# Fitting a nanobody around a loop aspartate

An aspartate sits in a loop of our target, a DUF2199 domain-containing protein from Actinomycetes, and three consecutive residues of our starting nanobody form hydrogen bonds with it. None of these binders has been made or tested, so every structure and outcome is a prediction.

Target sequence: MTLLRSADVSAADWVVRSPVPEGRLITLGPAGFAASARLRFVPDPTGPGQEEGDVEVPDDHPSDIAQVRRALHVLAPFTATPGDCWFCAWEGYSDLPLPPGPLVELPTRRYGLFRGTLDAVDTWAADLGAPGTAWPPAFVWPHDRAWCVTSDVDPHWAGIGASAAAIEALLHDTGLDVVPVRPGEVPPTYY

Starting nanobody: EVQLVESGGGVVQPGGSLRLSCAASGFPIRRFFLYWYRQAAGIERELIASISIKRVTNYVDSVKGRFTISRDNSENTMYLQMNSLRAEDTGLYYCTAHDIFAGLDPDAENYEYWGQGTLVTVSS

The two are predicted to dock like this:
């Protein structure tokens, strides 16, 4: 099923109104999950002053969207509503065009809101008219809010909130580099 | 002392160009998400352009194709190139810097900085 642009942005109110600072919200996602993790698109920095562009990865290293796609498929059994998911597209990516319409608004970010099956992530960039882009959706959650995957432009990781069982499944997937995030932990950054 | 200082504002005719600068002191901009806001008389400030740490840019529709935001981390300065200026571009222009990652720290007291503004007047 293709993505459908939602004219009613109120489905994102639980994200927008989550009682966390915006910086935490747009990187680690809304509060309220039993467990939290980071999907590392590339390894964490090993020392001060290291830049993300200096990180060596194999030529066939998966793109950010490919890694998010795999994580979402691991999460699929942990929702009762995998046929009914919500996706946010950040308006700031010039190569991921956002059709005109109502926006989910945070103080420094605005998003188009889309609805579709979880499998819509497999064709995300093409469905938005930008085939070949590596940019994941900014937020993805199922209608029952069983989990949320969050990806902002600058972190080298995506944030994941879910049940403990769902996070455990992610940690065991050998094709993903997932690490737990404890309450109050400040994740490492290249910057 | 931490500060952002805008410069480059002035009076220009419609269709003209200006380049605004925003120089940071007391902190390195390389770790910050950077923004330009503008405020016309009697209305609230509006976000008009942003540039991420990885240099991904975003613009509101009213300035797309006319304005270009950029950053020079080695000079600790960001810029707004404004072309094809119109009367409705008149206003105070503010730069701001947000440390997105400081927002992950629940004890952080200040993770955004603002300049004092530079006036742009577009009039014949």

Numbering runs sequentially along each chain, with no antibody scheme. The aspartate is the target's Asp154, and its partners are Ser52, Ile53 and Lys54 in CDR2, the second of the nanobody's three binding loops. Each trial mutates the template, meaning the best design so far.

## Trial 1: Positions 30 and 33

Following the CDR1 mutations arginine 30 to leucine and phenylalanine 33 to histidine, the complex is predicted to be less stable. Position 30 trades a salt bridge with the target's Glu51 for contact with its Tyr191. Phe33 rests against target Trp90 and Arg109, whereas histidine only grazes the surface. Either loss could matter, and the template stays.

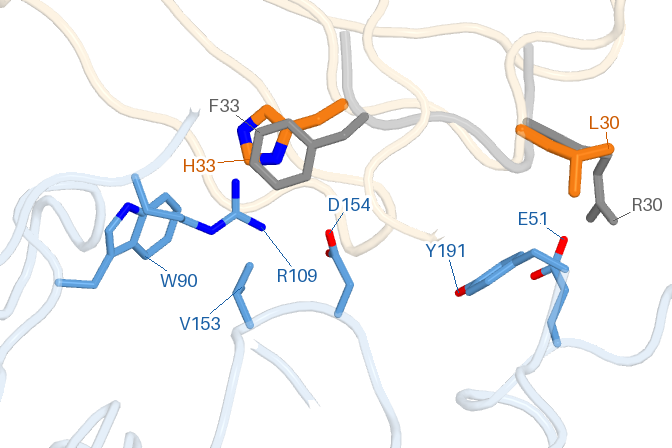
Arginine 30 to leucine and phenylalanine 33 to histidine (old side chains gray, new orange) near target Glu51, Trp90, Arg109 and Tyr191 (blue). These views use one predicted model apiece and draw its polar contacts as dashes; the discussion ignores those that don't recur across predictions.

## Trial 2: Positions 54 and 57

Here's the takeaway for lysine 54 to glutamine and threonine 57 to tyrosine, both in CDR2: predicted binding deteriorates. Glutamine keeps the hydrogen bonds to target Asp154, but the salt bridge to target Glu52 becomes a hydrogen bond. Position 57 hardly reaches the target either way, so the missing charge is the likelier cause. Both mutations are dropped.

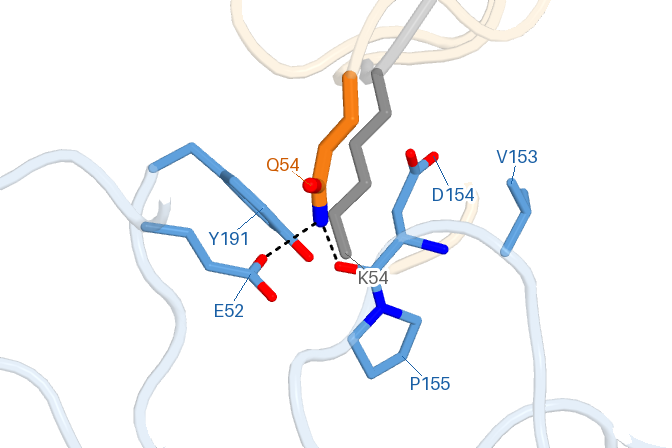
Lysine 54 to glutamine, with target Glu52 and Asp154.

## Trial 3: Positions 52 and 104

Here's what serine 52 to lysine and leucine 104 to histidine do to this binder: they sharply lower predicted affinity. In the template, which stays, little Ser52 bonds to target Asp154, while CDR3's Leu104 nestles among target Arg24, Leu28, Trp157 and Pro187. The variant cannot be placed reliably, so crowding at 52 and a poor hydrophobic match at 104 are only guesses.

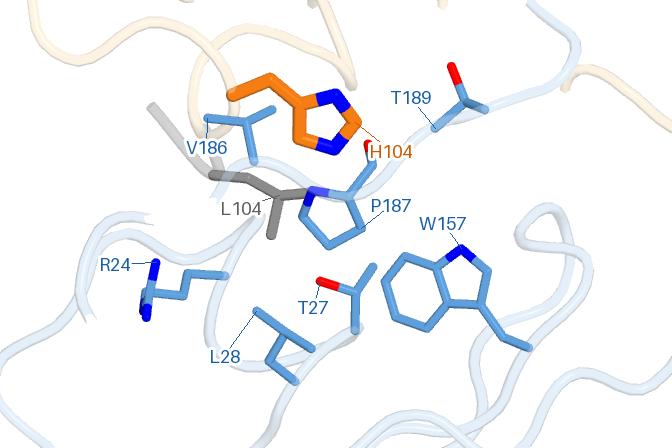
Leucine 104 to histidine, overlaid on the template's pose, with target Arg24, Leu28, Trp157 and Pro187.

## Trial 4: Positions 31, 57 and 101

In the modelled complex, the variant with arginine 31 to tryptophan, threonine 57 to asparagine and phenylalanine 101 to glutamine binds less favorably than the template. Positions 31 and 57 keep their contacts. In CDR3, however, Phe101's packing against target Asp154, Pro155 and Thr189 gives way to a hydrogen bond with Thr189, probably a poor exchange. Nothing carries forward.

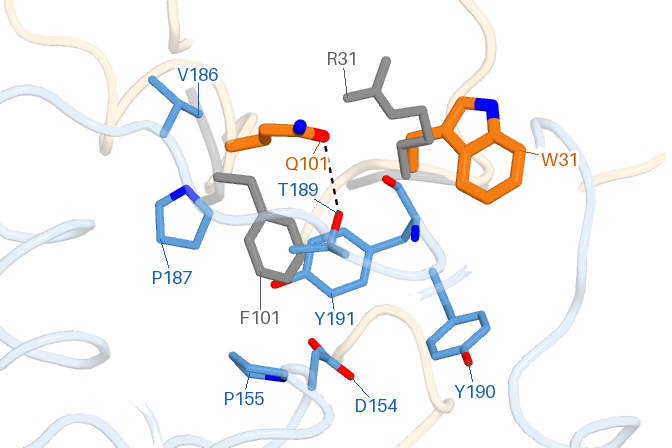
Phenylalanine 101 to glutamine and arginine 31 to tryptophan, with target Pro155, Thr189 and Tyr191.

## Trial 5: Positions 52 and 56

So here's the deal with serine 52 to arginine plus valine 56 to tyrosine: the variant is expected to bind far worse. The template's Val56 fits against target Trp90, Tyr93, Trp135 and Val153. Both mutations add bulk to CDR2 and may overfill the space, though there is no trustworthy pose to confirm it. The template stands.

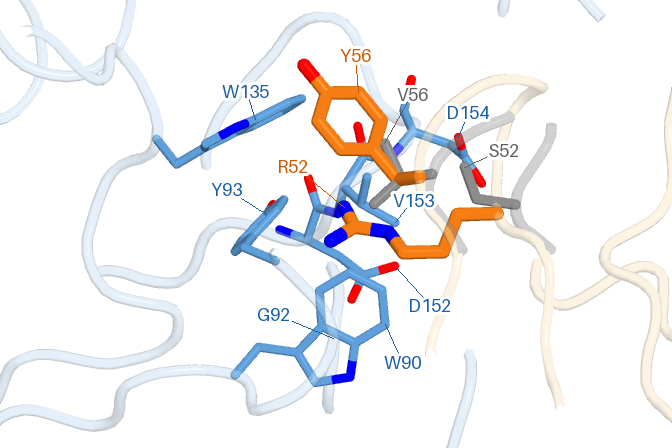
Serine 52 to arginine and valine 56 to tyrosine, overlaid on the template's pose, with target Trp90, Trp135 and Asp154.

## Trial 6: Positions 31 and 57

Following arginine 31 to glutamate and threonine 57 to arginine, the modelled complex is about equally stable. Position 31 still lies against target Tyr191, suggesting that its charge matters little. Position 57 still skims target Gly92, and the binder's Leu104 loses touch with target Trp157. With no clear gain, the template is unchanged.

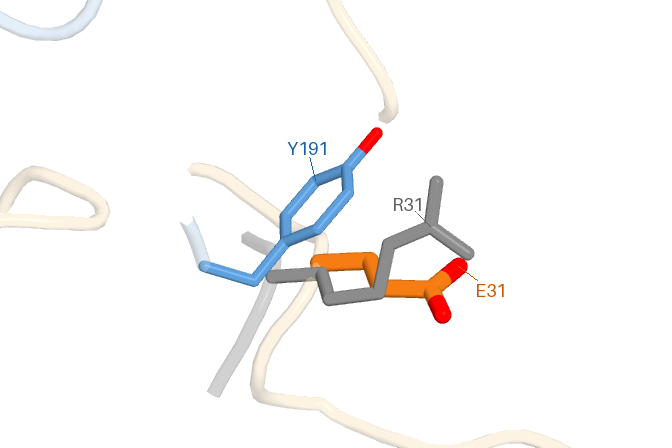
Arginine 31 to glutamate beside target Tyr191.

## Trial 7: Position 103

Here's the takeaway for glycine 103 to alanine: predicted binding improves. This CDR3 glycine only brushes the target, whereas alanine settles against its Pro21 and Gly23, at the start of a helix. The added methyl group plausibly fills a small gap. This variant becomes the template.

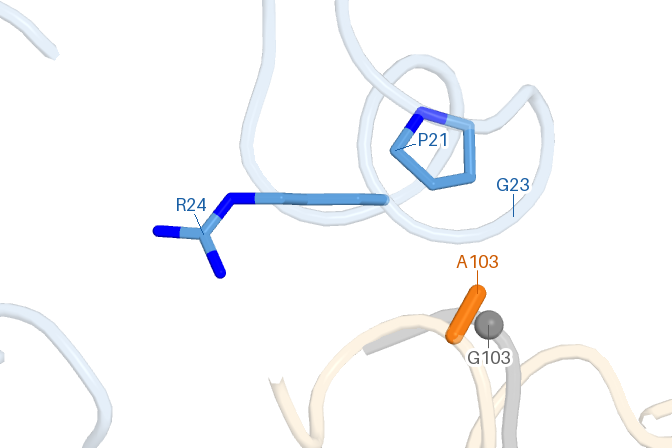
Glycine 103 to alanine, with target Pro21, Gly23 and Arg24.

## Trial 8: Positions 33 and 98

Here's what phenylalanine 33 to isoleucine and histidine 98 to tyrosine do: they raise predicted affinity. His98 has no lasting contact, but tyrosine reaches from CDR3 to lie against target Gly23 and hydrogen-bond to its backbone. Ile33 gives up the phenylalanine's packing against target Trp90, Arg109 and Val153.

Elsewhere, binder Ile100 gains target Thr27, binder Phe101 swaps target Asp154 for Trp157, and binder Tyr35 loses a hydrogen bond to target Arg109. Tyr98 is a tempting explanation, but neither mutation is tested alone. Both enter the template.

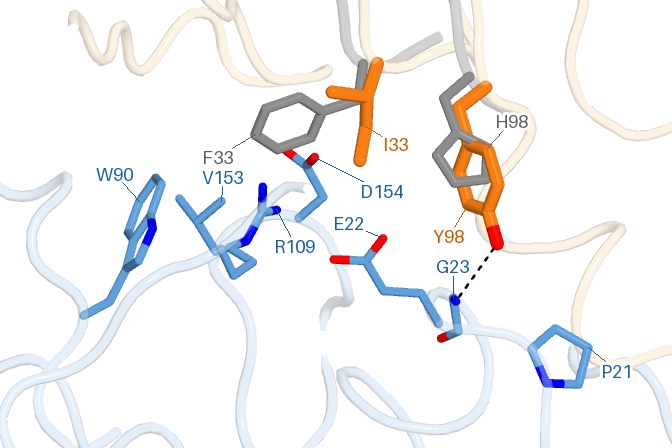
Phenylalanine 33 to isoleucine and histidine 98 to tyrosine, with target Gly23, Trp90 and Arg109.

## Trial 9: Position 35

In the computed complex, the tyrosine 35 to arginine variant binds less favorably than the template. This CDR1 position still touches target Thr108 but loses its hydrogen bond there, and binder Tyr98 stops packing against target Gly23. A flexible, charged chain seems a poor substitute for the ring and its hydroxyl. Tyr35 stays.

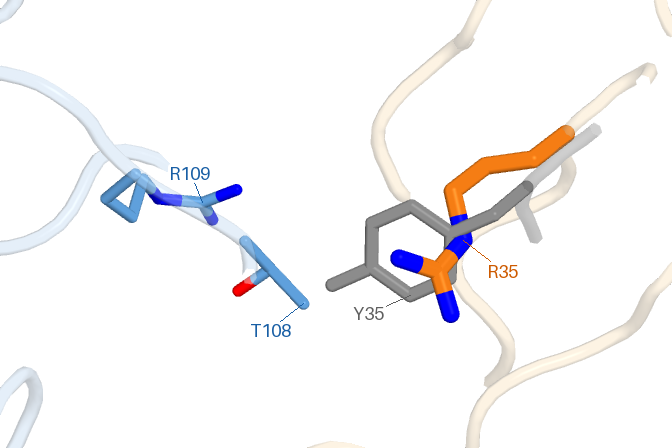
Tyrosine 35 to arginine, with target Thr108 and Arg109.

## Trial 10: Positions 55, 58 and 99

So here's the deal with arginine 55 to lysine, asparagine 58 to tyrosine and aspartate 99 to glutamate: the variant is predicted to bind better. Where CDR2's Asn58 meets only target Gly92, tyrosine also covers Trp90 and Glu91 and hydrogen-bonds to the latter. Binder Phe101 picks up target Asp154 and Tyr191, while binder Arg30 lets go of Tyr191.

Positions 55 and 99 make no stable contact before or after, although they could contribute indirectly. All three mutations join the template.

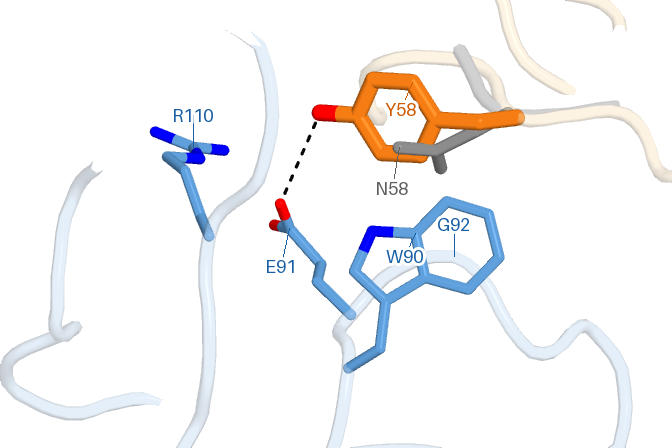
Asparagine 58 to tyrosine, with target Trp90, Glu91 and Gly92.

## Trial 11: Positions 52, 98 and 101

Following serine 52 to histidine, tyrosine 98 to asparagine and phenylalanine 101 to tryptophan, the predicted complex is far less stable. His52 still bonds to target Asp154, but neighbouring Lys54 loses its own backbone's bond to that aspartate. Asn98 no longer holds target Gly23, and Trp101 lacks the phenylalanine's contacts with target Trp157 and Tyr191. The blame may be shared, and none is kept.

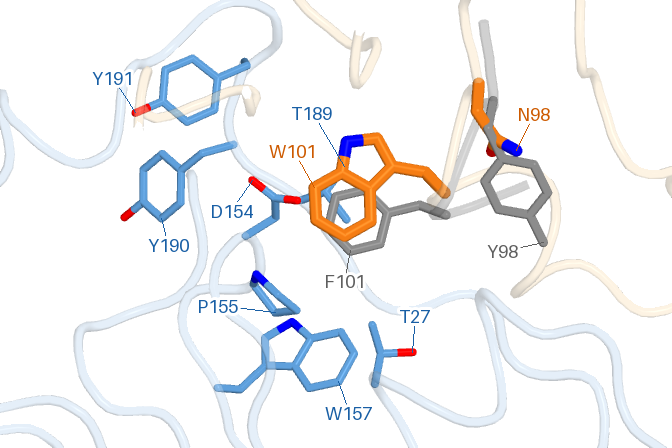
Tyrosine 98 to asparagine and phenylalanine 101 to tryptophan, with target Pro155, Trp157 and Tyr191.

## Trial 12: Positions 55 and 98

The takeaway for lysine 55 to glycine and tyrosine 98 to glutamate: computed binding deteriorates. Glu98 forfeits the grip on target Gly23 and brings a negative charge near target Glu22, which probably repels it. Gly55 makes no lasting contact but might loosen CDR2. The binder's Phe101 and Tyr111 also lose target Tyr191 and Pro21, respectively. The template holds.

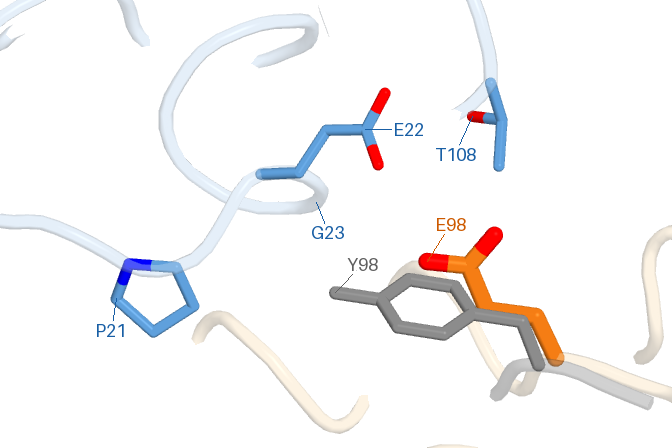
Tyrosine 98 to glutamate, with target Glu22 and Gly23.

## Trial 13: Positions 31 and 103

Here's what arginine 31 to methionine and alanine 103 to tryptophan do: they greatly lower modelled affinity. Met31 keeps target Tyr191, and Trp103 actually gains contacts, including hydrogen bonds to target Thr27 and the Gly23 backbone. Those gains don't explain the result. The big ring may displace CDR3, since binder Ile100, Phe101 and Leu104 lose target Gly23, Asp154 and Arg24, respectively. Neither mutation is retained.

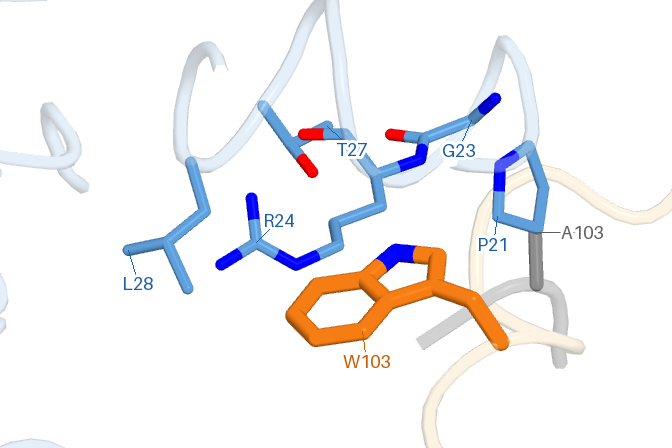
Alanine 103 to tryptophan, with target Gly23, Arg24, Thr27 and Leu28.

## Trial 14: Positions 31, 33 and 52

In the modelled complex, the variant with arginine 31 to histidine, isoleucine 33 to threonine and serine 52 to glutamate binds far less favorably. His31 adds a hydrogen bond to target Tyr191's backbone, and Thr33 remains marginal. The binder's new Glu52 forms a salt bridge with target Arg109 but sits near the negative Asp154, which loses its bond to binder Lys54's backbone. Repulsion and crowding are both plausible, and the template stays.

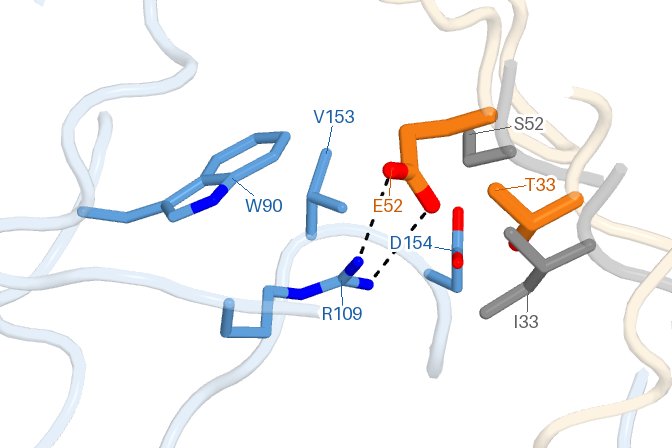
Serine 52 to glutamate and isoleucine 33 to threonine, with target Arg109 and Asp154.

## Trial 15: Positions 31 and 54

So here's the deal with arginine 31 to lysine plus lysine 54 to valine: the variant is expected to bind worse. Lys31 preserves the contact with target Tyr191. Valine keeps its backbone bond to target Asp154, but cannot supply lysine's side-chain hydrogen bond or its salt bridge to target Glu52. As in trial 2, the charge appears valuable. Both mutations are discarded.

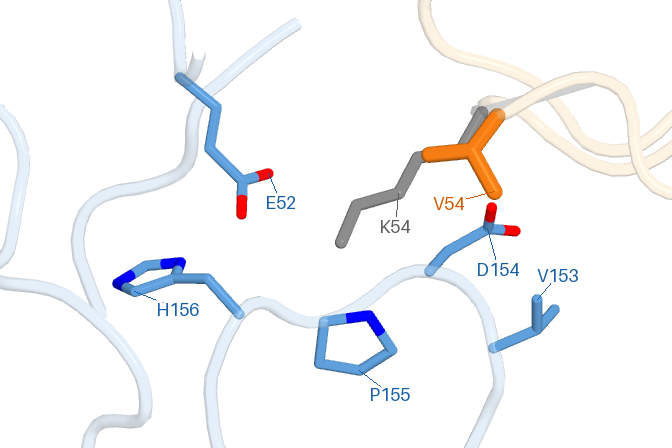
Lysine 54 to valine, with target Glu52, Val153 and Asp154.

## Trial 16: Positions 31 and 35

Following arginine 31 to tryptophan and tyrosine 35 to histidine, the complex is computed to be less stable. Trp31 still leans on target Tyr191, while binder Tyr58 trades contact with target Trp90 for a hydrogen bond to target Arg110. The shorter His35 misses the hydrogen bond to target Thr108, a likely cost given trial 9. The template is unchanged.

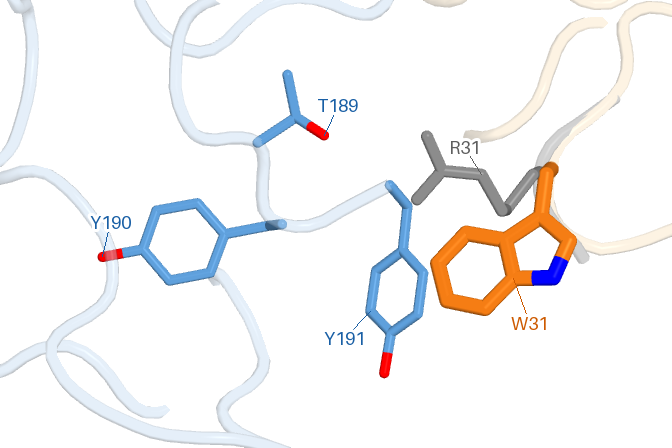
Arginine 31 to tryptophan, with target Thr189, Tyr190 and Tyr191.

## What this target wants

The best design comes from trial 10 and is predicted to bind far better than the start. It carries Ile33, Lys55, Tyr58, Tyr98, Glu99 and Ala103.

Final nanobody: EVQLVESGGGVVQPGGSLRLSCAASGFPIRRFILYWYRQAAGIERELIASISIKKVTYYVDSVKGRFTISRDNSENTMYLQMNSLRAEDTGLYYCTAYEIFAALDPDAENYEYWGQGTLVTVSS

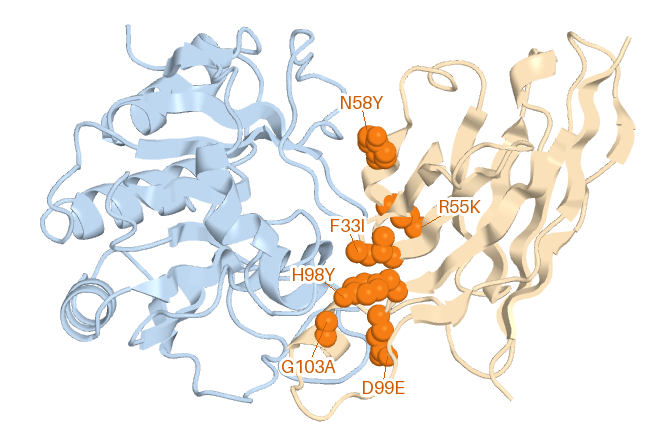
The final complex, with the target pale blue, the binder pale orange and mutated side chains as orange spheres.

Around target Asp154, the predictions favor a small hydrogen-bonding serine at binder position 52, backbone bonds from 53 and 54, and a lysine at 54 that reaches target Glu52. Every variant with a larger residue at binder position 52 fares far worse, though each includes other mutations.

They also favor aromatic rings on the binder: Tyr35, Tyr58 and Tyr98 combine packing with hydrogen bonds to target Thr108, Glu91 and Gly23, respectively, while Phe101 covers the target's Pro155 patch. Binder Val56 and Leu104 supply hydrophobic contacts, and position 103 suits a small alanine. Position 31 reaches target Tyr191 with every side chain tried.

The predictions argue against bulk at binder positions 52 and 103, against giving up the tyrosines' hydrogen bonds, and against placing negative charge beside the target's Asp154 or Glu22.